Client: My target is a DUF6973 domain-containing protein from Aquimarina: MKIWSLIKKFNFWQLFKVAGLVLKKPQYIFPTLRATKKTLVICDSLYGQNHHKNGKANAFRHAIWNVLICQNVFKISKDEIKAITWSDKVTTLHEKLAPNGDVPKAMDLHNNQLGRRYFRILKIATECEVIAFIEEKLQQAKLVIGIEEITSFSEDLVYLSE

The starting design is an 87-residue minibinder: SLSEREFQRLLRKLRAVRRRYGEFYDALYREYRRTRRRARRAKRRGDMRRYREYMRDVRLAERLMRRAKRYYYALGALIELLQIMYQ

In silico complex, binder last:
């Protein structure tokens, strides 16, 4: 049969392995891309280039990025656990890609999970409401030096000195 | 963490996988059309056994074409997302 020979010729299973994330949830990729672009627009507007450093603006970027990914995915999944699980996977992948030391990576992962926690409150909140909520949390953000301090601030966004 | 060279290697691999899905779709589309024409001829001749056999292949090709197309476009979006996230 010609169709089955095409399946074998293209080694469909190997293609699946390489595109693992995409092959699992292809419907979440465009919502994630939209959320990521929106995050950069918001952060560029609010903070210029400072959100690319390790300060408060970076903490804001990681928190809002997770809220926006979760909101966009939730519109499709109608399931907050699926949205949170997907956002965790994507933002953890980002941390694996980026060149970071252990402390900045731990900080970013901490702020990512707080953003996913904020999503539970902000499920259908507007962009302005999301920004205001996270800016208020940023007022309470904690300066940290090491990983041990990060775990002591379970409820707070964290940042590093510049 | 990935160096620029390692990251570009990842993108090249993803682009190659994406191209393979595009090639797979194109090959499926050609065979889909050919098999659909054969099915129509069999039906006109009253050869319902061959018609049903061809139509099973047509339906399989349609399912595989939809999947290949979905992954092709999703891989394109993933490549763009990764480029943004690496910057």

How does it sit?

Consultant: All structures and binding outcomes here come from computation, not measurement. The binder lays two helices on a largely hydrophobic surface. The first covers target Ile3, Leu6, Phe10 and Leu15; the second runs past target Trp4, Leu23, Pro26 and Phe30 to Trp65. The binder's N-terminus makes backbone hydrogen bonds with target Lys96 and Leu97.

Client: What about L75F/L78I/L82F? Binder Leu75 and Leu78 contact target Val22, while Leu82 grazes target Leu97.

Consultant: This candidate ranks worse. On the target, Phe75 reaches Ala19, Val22 and Leu23, Ile78 meets Leu23, and Phe82 meets Leu93. Binder Phe24 loses target Ile7, so the added bulk may shift the fit, but no single mutation can be blamed.

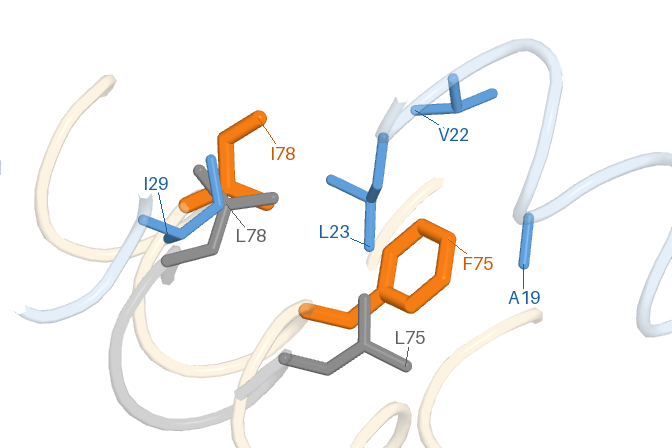
L75F and L78I, with old side chains gray, new ones orange, and target Ala19, Val22, Leu23 and Ile29 blue. Each close-up shows one of several predicted models, with close polar atoms joined by dashes; the description keeps to bonds found in a majority of the models.

Client: And Y71R? Tyr71 lies against target Leu23 and Pro26, hydrogen bonding to the Leu23 backbone.

Consultant: It is predicted to be harmless, though the baseline stays. Arg71 only brushes Leu23, and some first-helix contacts disappear. The contacts don't explain this tolerance.

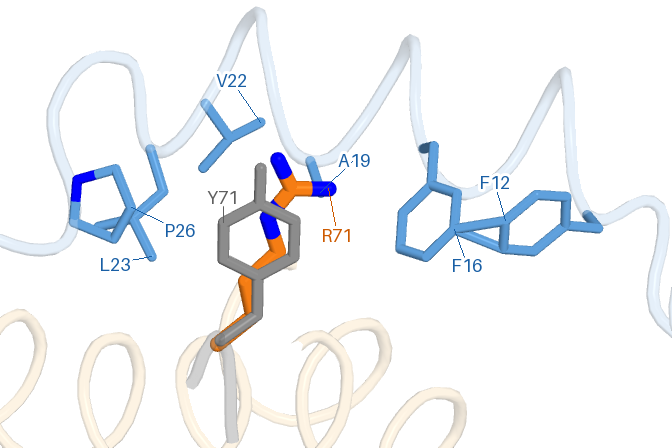
Y71R beside target Leu23 and Pro26.

Client: How about L28I/Y71P/L81F? Besides that tyrosine, it replaces Leu28, on target Ile3, and Leu81, on target Thr32, Leu33 and Thr36.

Consultant: It comes out behind in the prediction. Ile28 adds target Leu6, Pro71 touches target Ala19, and Phe81 trades target Leu33 for Trp65 and Val90. Proline may disrupt the second helix, although its effect isn't isolated.

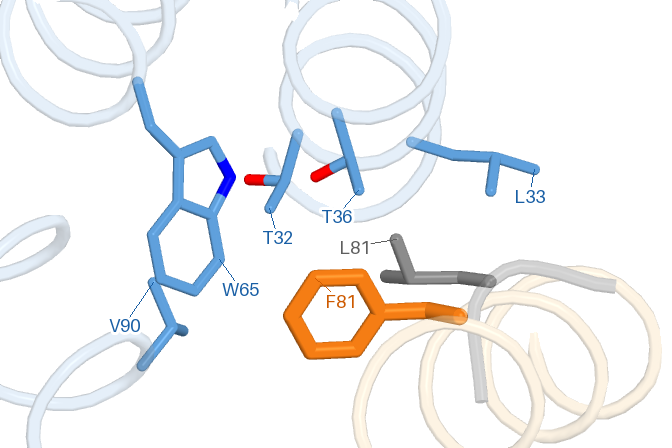
L81F among target Thr32, Leu33, Thr36, Trp65 and Val90.

Client: What does Y73D do? Tyr73 hardly reaches target Phe30.

Consultant: It gives a predicted gain and becomes the baseline. Asp73 rests against Phe30, while binder Phe24 loses target Ile7. Aspartate is no obvious partner for an aromatic ring; perhaps its smaller size helps, or its charge suits the binder's nearby basic residues.

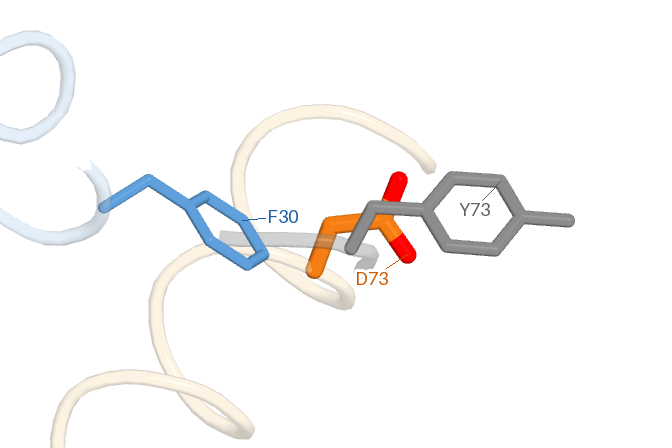
Y73D next to target Phe30.

Client: And R20L? In this baseline, Arg20 contacts target Phe10 and Leu15 and hydrogen bonds to the backbone of target Lys9.

Consultant: The ranking hardly moves, so it isn't kept. Leu20 retains only Leu15, suggesting the hydrogen bond is dispensable.

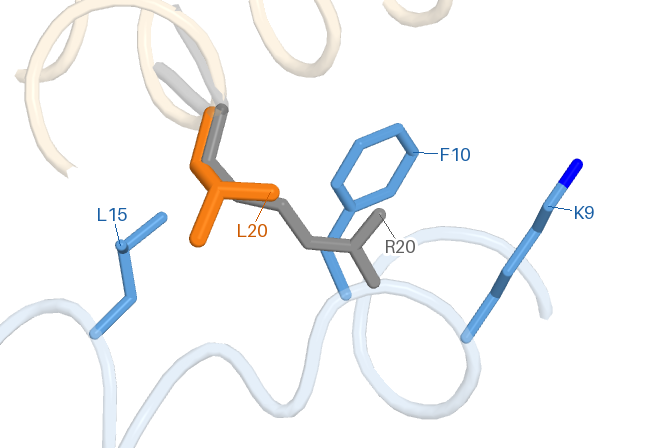
R20L near target Lys9, Phe10 and Leu15.

Client: What about R20M, replacing that same arginine?

Consultant: The prediction is level, and arginine stays. Met20 also touches just Leu15, so a longer, flexible hydrophobic chain apparently adds nothing.

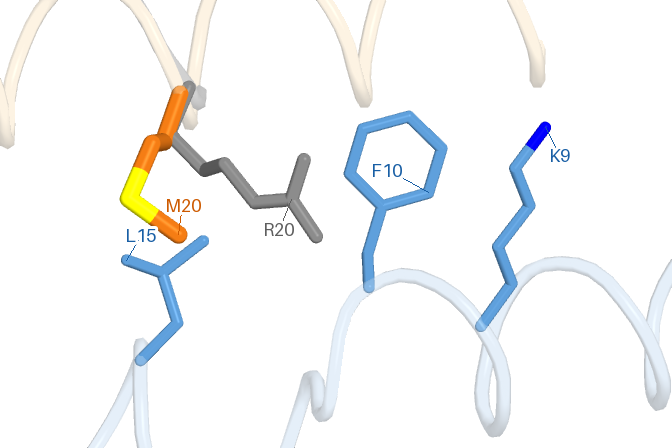
R20M near target Lys9, Phe10 and Leu15.

Client: Ser1 sits against target Pro99. How does S1V fare?

Consultant: It is predicted to be neutral and is left out. Val1 keeps Pro99, while binder Arg20 loses target Phe10. This terminal side chain probably matters little.

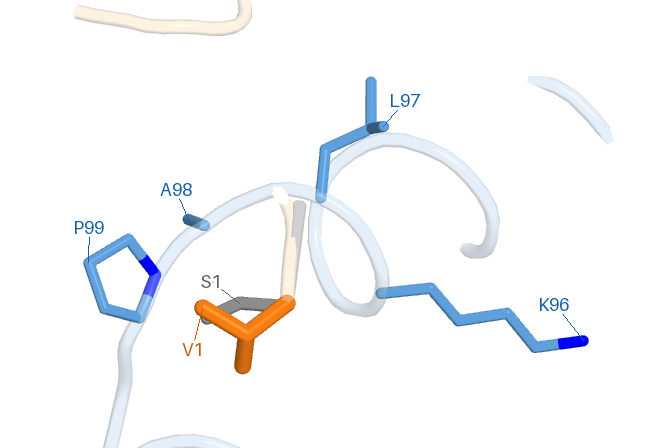
S1V beside target Lys96, Leu97, Ala98 and Pro99.

Client: And R67E, where Arg67 leans on target Phe16?

Consultant: It ties with the baseline, which stands. Glu67 only skims Phe16. Plausibly neither charge offers much to this aromatic patch.

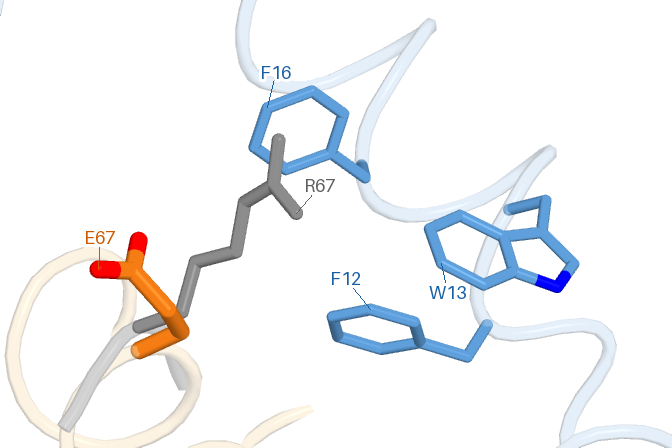
R67E with target Phe12, Trp13 and Phe16.

Client: Leu78 now contacts target Leu23 and Ile29. What happens with L78F?

Consultant: It is predicted to boost binding and joins Y73D in the baseline. Phe78 lies against target Val22 and Ile29. Binder Phe24 regains target Ile7, although binder positions 21, 64 and 67 lose contacts. The ring probably fills this hydrophobic space more fully.

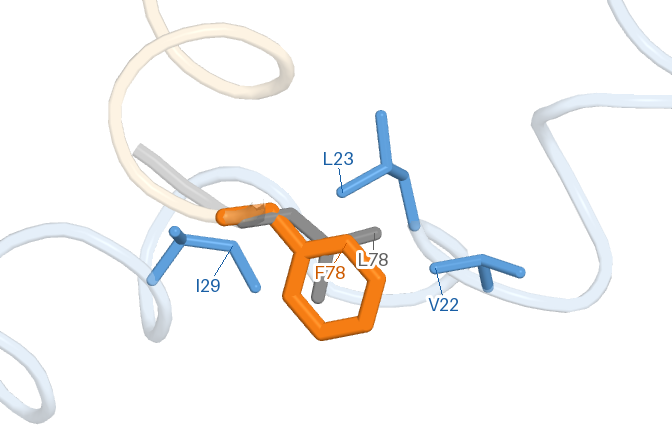
L78F among target Val22, Leu23 and Ile29.

Client: What about E4R/Y21F/R67E? Tyr21 grazes target Phe16, while binder Glu4 and Arg67 have no stable partner here.

Consultant: There is no clear predicted change, so none is carried forward. Phe21 meets target Leu15, Phe16 and Ala19, Glu67 meets target Phe16, and Arg4 stays unengaged. Further contacts appear elsewhere, but a larger footprint need not rank better.

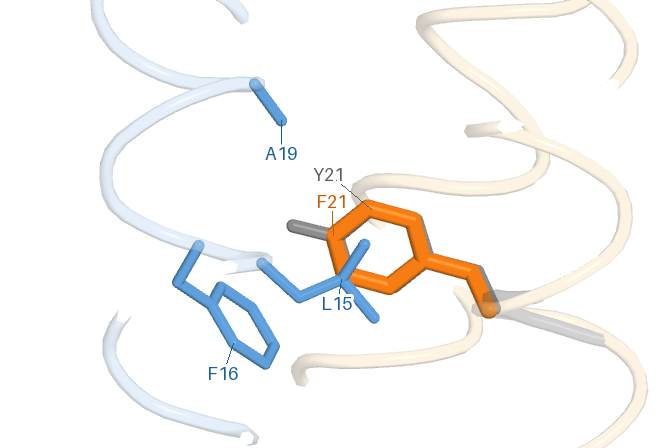
Y21F with target Leu15, Phe16 and Ala19.

Client: And R20Q? Arg20 currently rests on target Leu15.

Consultant: It ranks alongside the baseline and isn't adopted. Gln20 just brushes target Phe10 and Asn11, and other contacts reshuffle. Position 20 seems permissive, given that leucine and methionine are tolerated too.

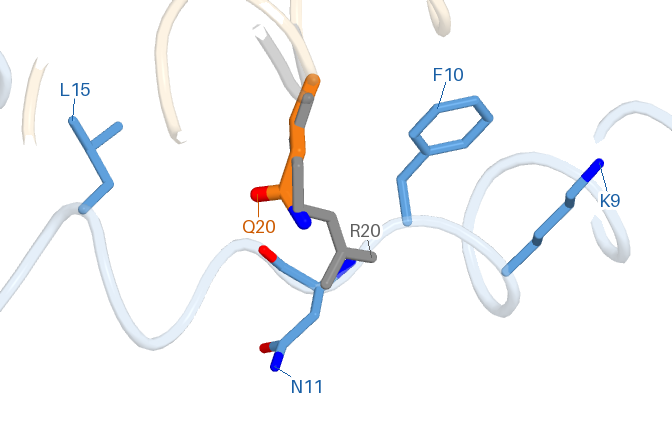
R20Q near target Phe10, Asn11 and Leu15.

Client: How does Y21F/R67M/R70F do? Tyr21 skims target Phe16, Arg67 has no lasting contact, and Arg70 lightly touches target Pro26 and Gln27.

Consultant: It comes out ahead in the prediction, and all three enter the baseline. Phe21 contacts target Leu15 and Ala19, Met67 target Phe12 and Phe16, and Phe70 target Pro26 and Phe30. Nonpolar side chains likely suit these greasy patches better than arginines. Y21F also appears in a neutral candidate, but the credit here belongs to the set.

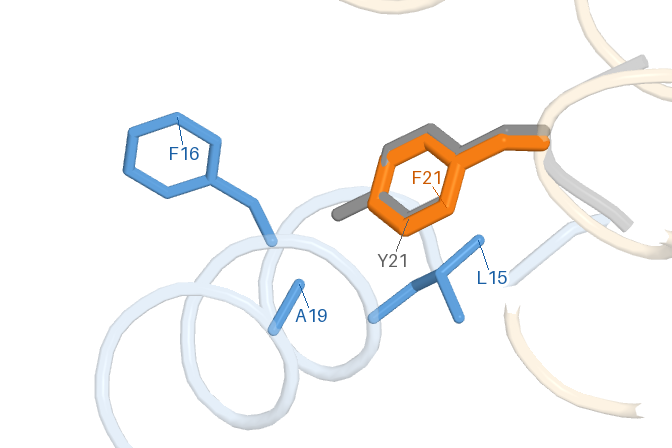
Y21F beside target Leu15, Phe16 and Ala19.

Client: What about F21V/L60F/F70Q? It changes both of those rings, plus Leu60, which contacts target Ile3 and Trp4.

Consultant: That is a predicted loss. Val21 keeps only target Leu15, Gln70 only target Pro26, and Phe60 swaps target Trp4 for Ile7. Reduced hydrophobic coverage could be responsible, as could crowding at position 60.

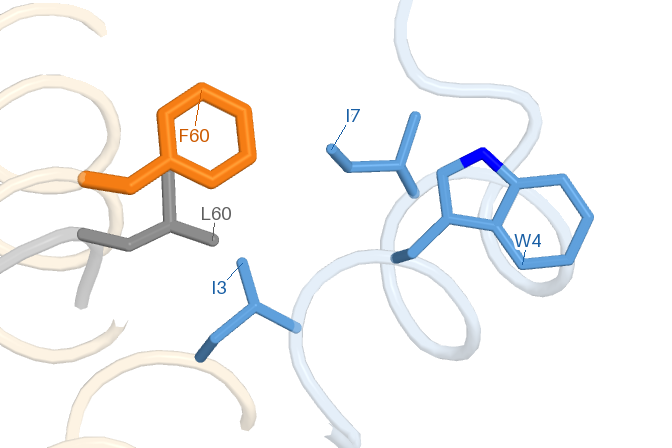
L60F near target Ile3, Trp4 and Ile7.

Client: Ala74 touches target Phe30. And A74F?

Consultant: It is predicted to diminish binding, so alanine stays. Phe74 reaches target Leu23, Pro26 and Ile29, but binder Tyr71 loses Leu23 and Pro26. The ring seems to compete with its neighbor for space.

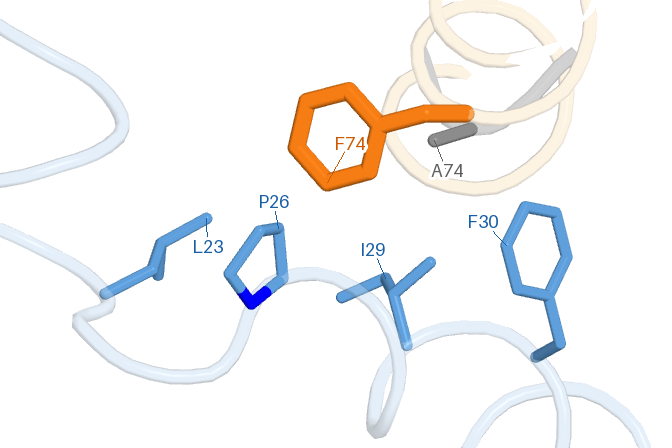
A74F among target Leu23, Pro26, Ile29 and Phe30.

Client: What does Q87Y do? Gln87 has no consistent target partner.

Consultant: It makes little predicted difference and isn't kept. Tyr87 is also unengaged, probably because this end lies outside the interface. Binder Ser1 loses its hydrogen bond to target Lys96.

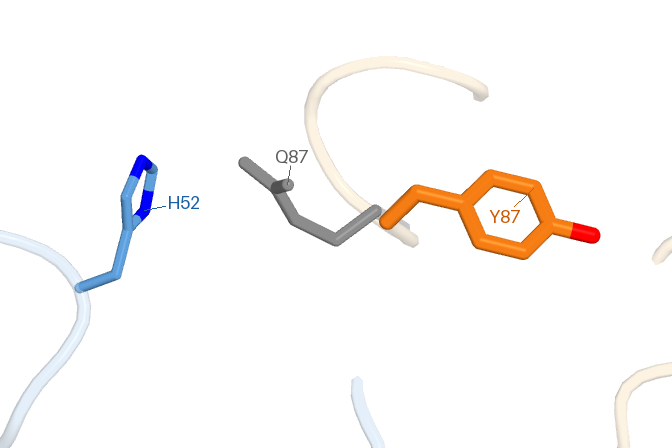
Q87Y with target His52.

Client: And D57P? Asp57 makes glancing contact with target Met1 and Ile3.

Consultant: It is predicted to be harmless, leaving the baseline unchanged. Pro57 grazes Ile3. Proline can distort a helix, but perhaps this peripheral site accommodates it.

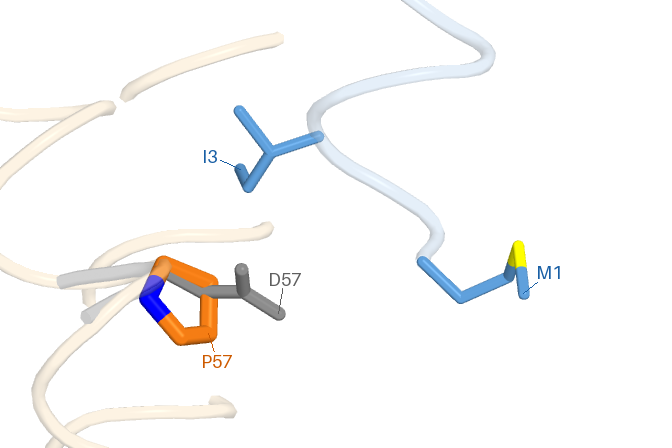
D57P near target Met1 and Ile3.

Client: How about L60I, with Leu60 against target Ile3 and Trp4?

Consultant: It ranks about even, and leucine stays. Ile60 scarcely reaches Ile3, binder Leu28 loses that same partner, and binder Leu2 loses its hydrogen bond to target Leu97. The contacts don't explain why this costs so little.

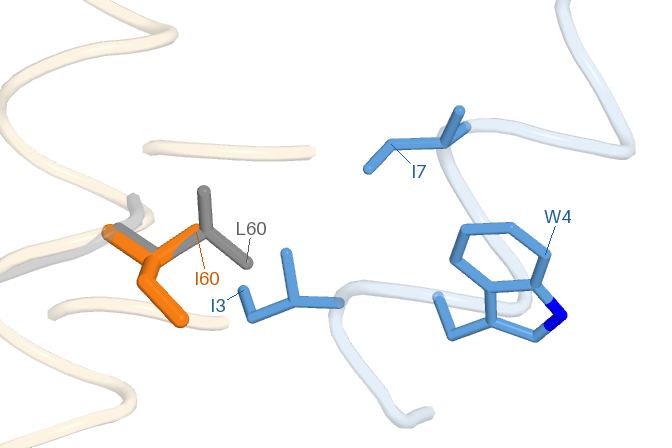
L60I beside target Ile3, Trp4 and Ile7.

Client: Which design is best overall?

Consultant: The one carrying Y21F/R67M/R70F/Y73D/L78F, which ranks far better than the start and has a confidently predicted interface: SLSEREFQRLLRKLRAVRRRFGEFYDALYREYRRTRRRARRAKRRGDMRRYREYMRDVRLAERLMRMAKFYYDALGAFIELLQIMYQ

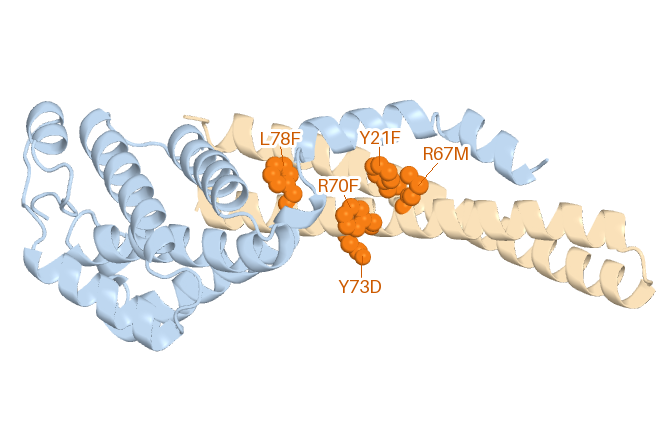
The final complex, with the target pale blue, the binder pale orange, and side chains differing from the start as orange spheres.

Client: So what does this target want from a binder?

Consultant: The predictions favor well-fitted hydrophobic coverage. That means phenylalanine at binder position 78 and, as a set, Phe21, Met67 and Phe70 over the target's nonpolar surface from Phe12 to Phe30. Near target Phe30, they prefer aspartate to tyrosine at binder position 73, and small alanine to phenylalanine at 74.

Binder Phe24, Leu81 and Met85 also make broad modelled contacts, and Glu80 forms a salt bridge with target Lys37, though none is tested alone. Binder positions 1, 20, 57 and 87 tolerate the mutations tried without a predicted gain.

The predictions argue against bulk at 74. Less certainly, since the mutations come in groups, they also disfavor proline at 71, giving up the rings at 21 and 70, and adding rings indiscriminately at 60, 75, 81 or 82.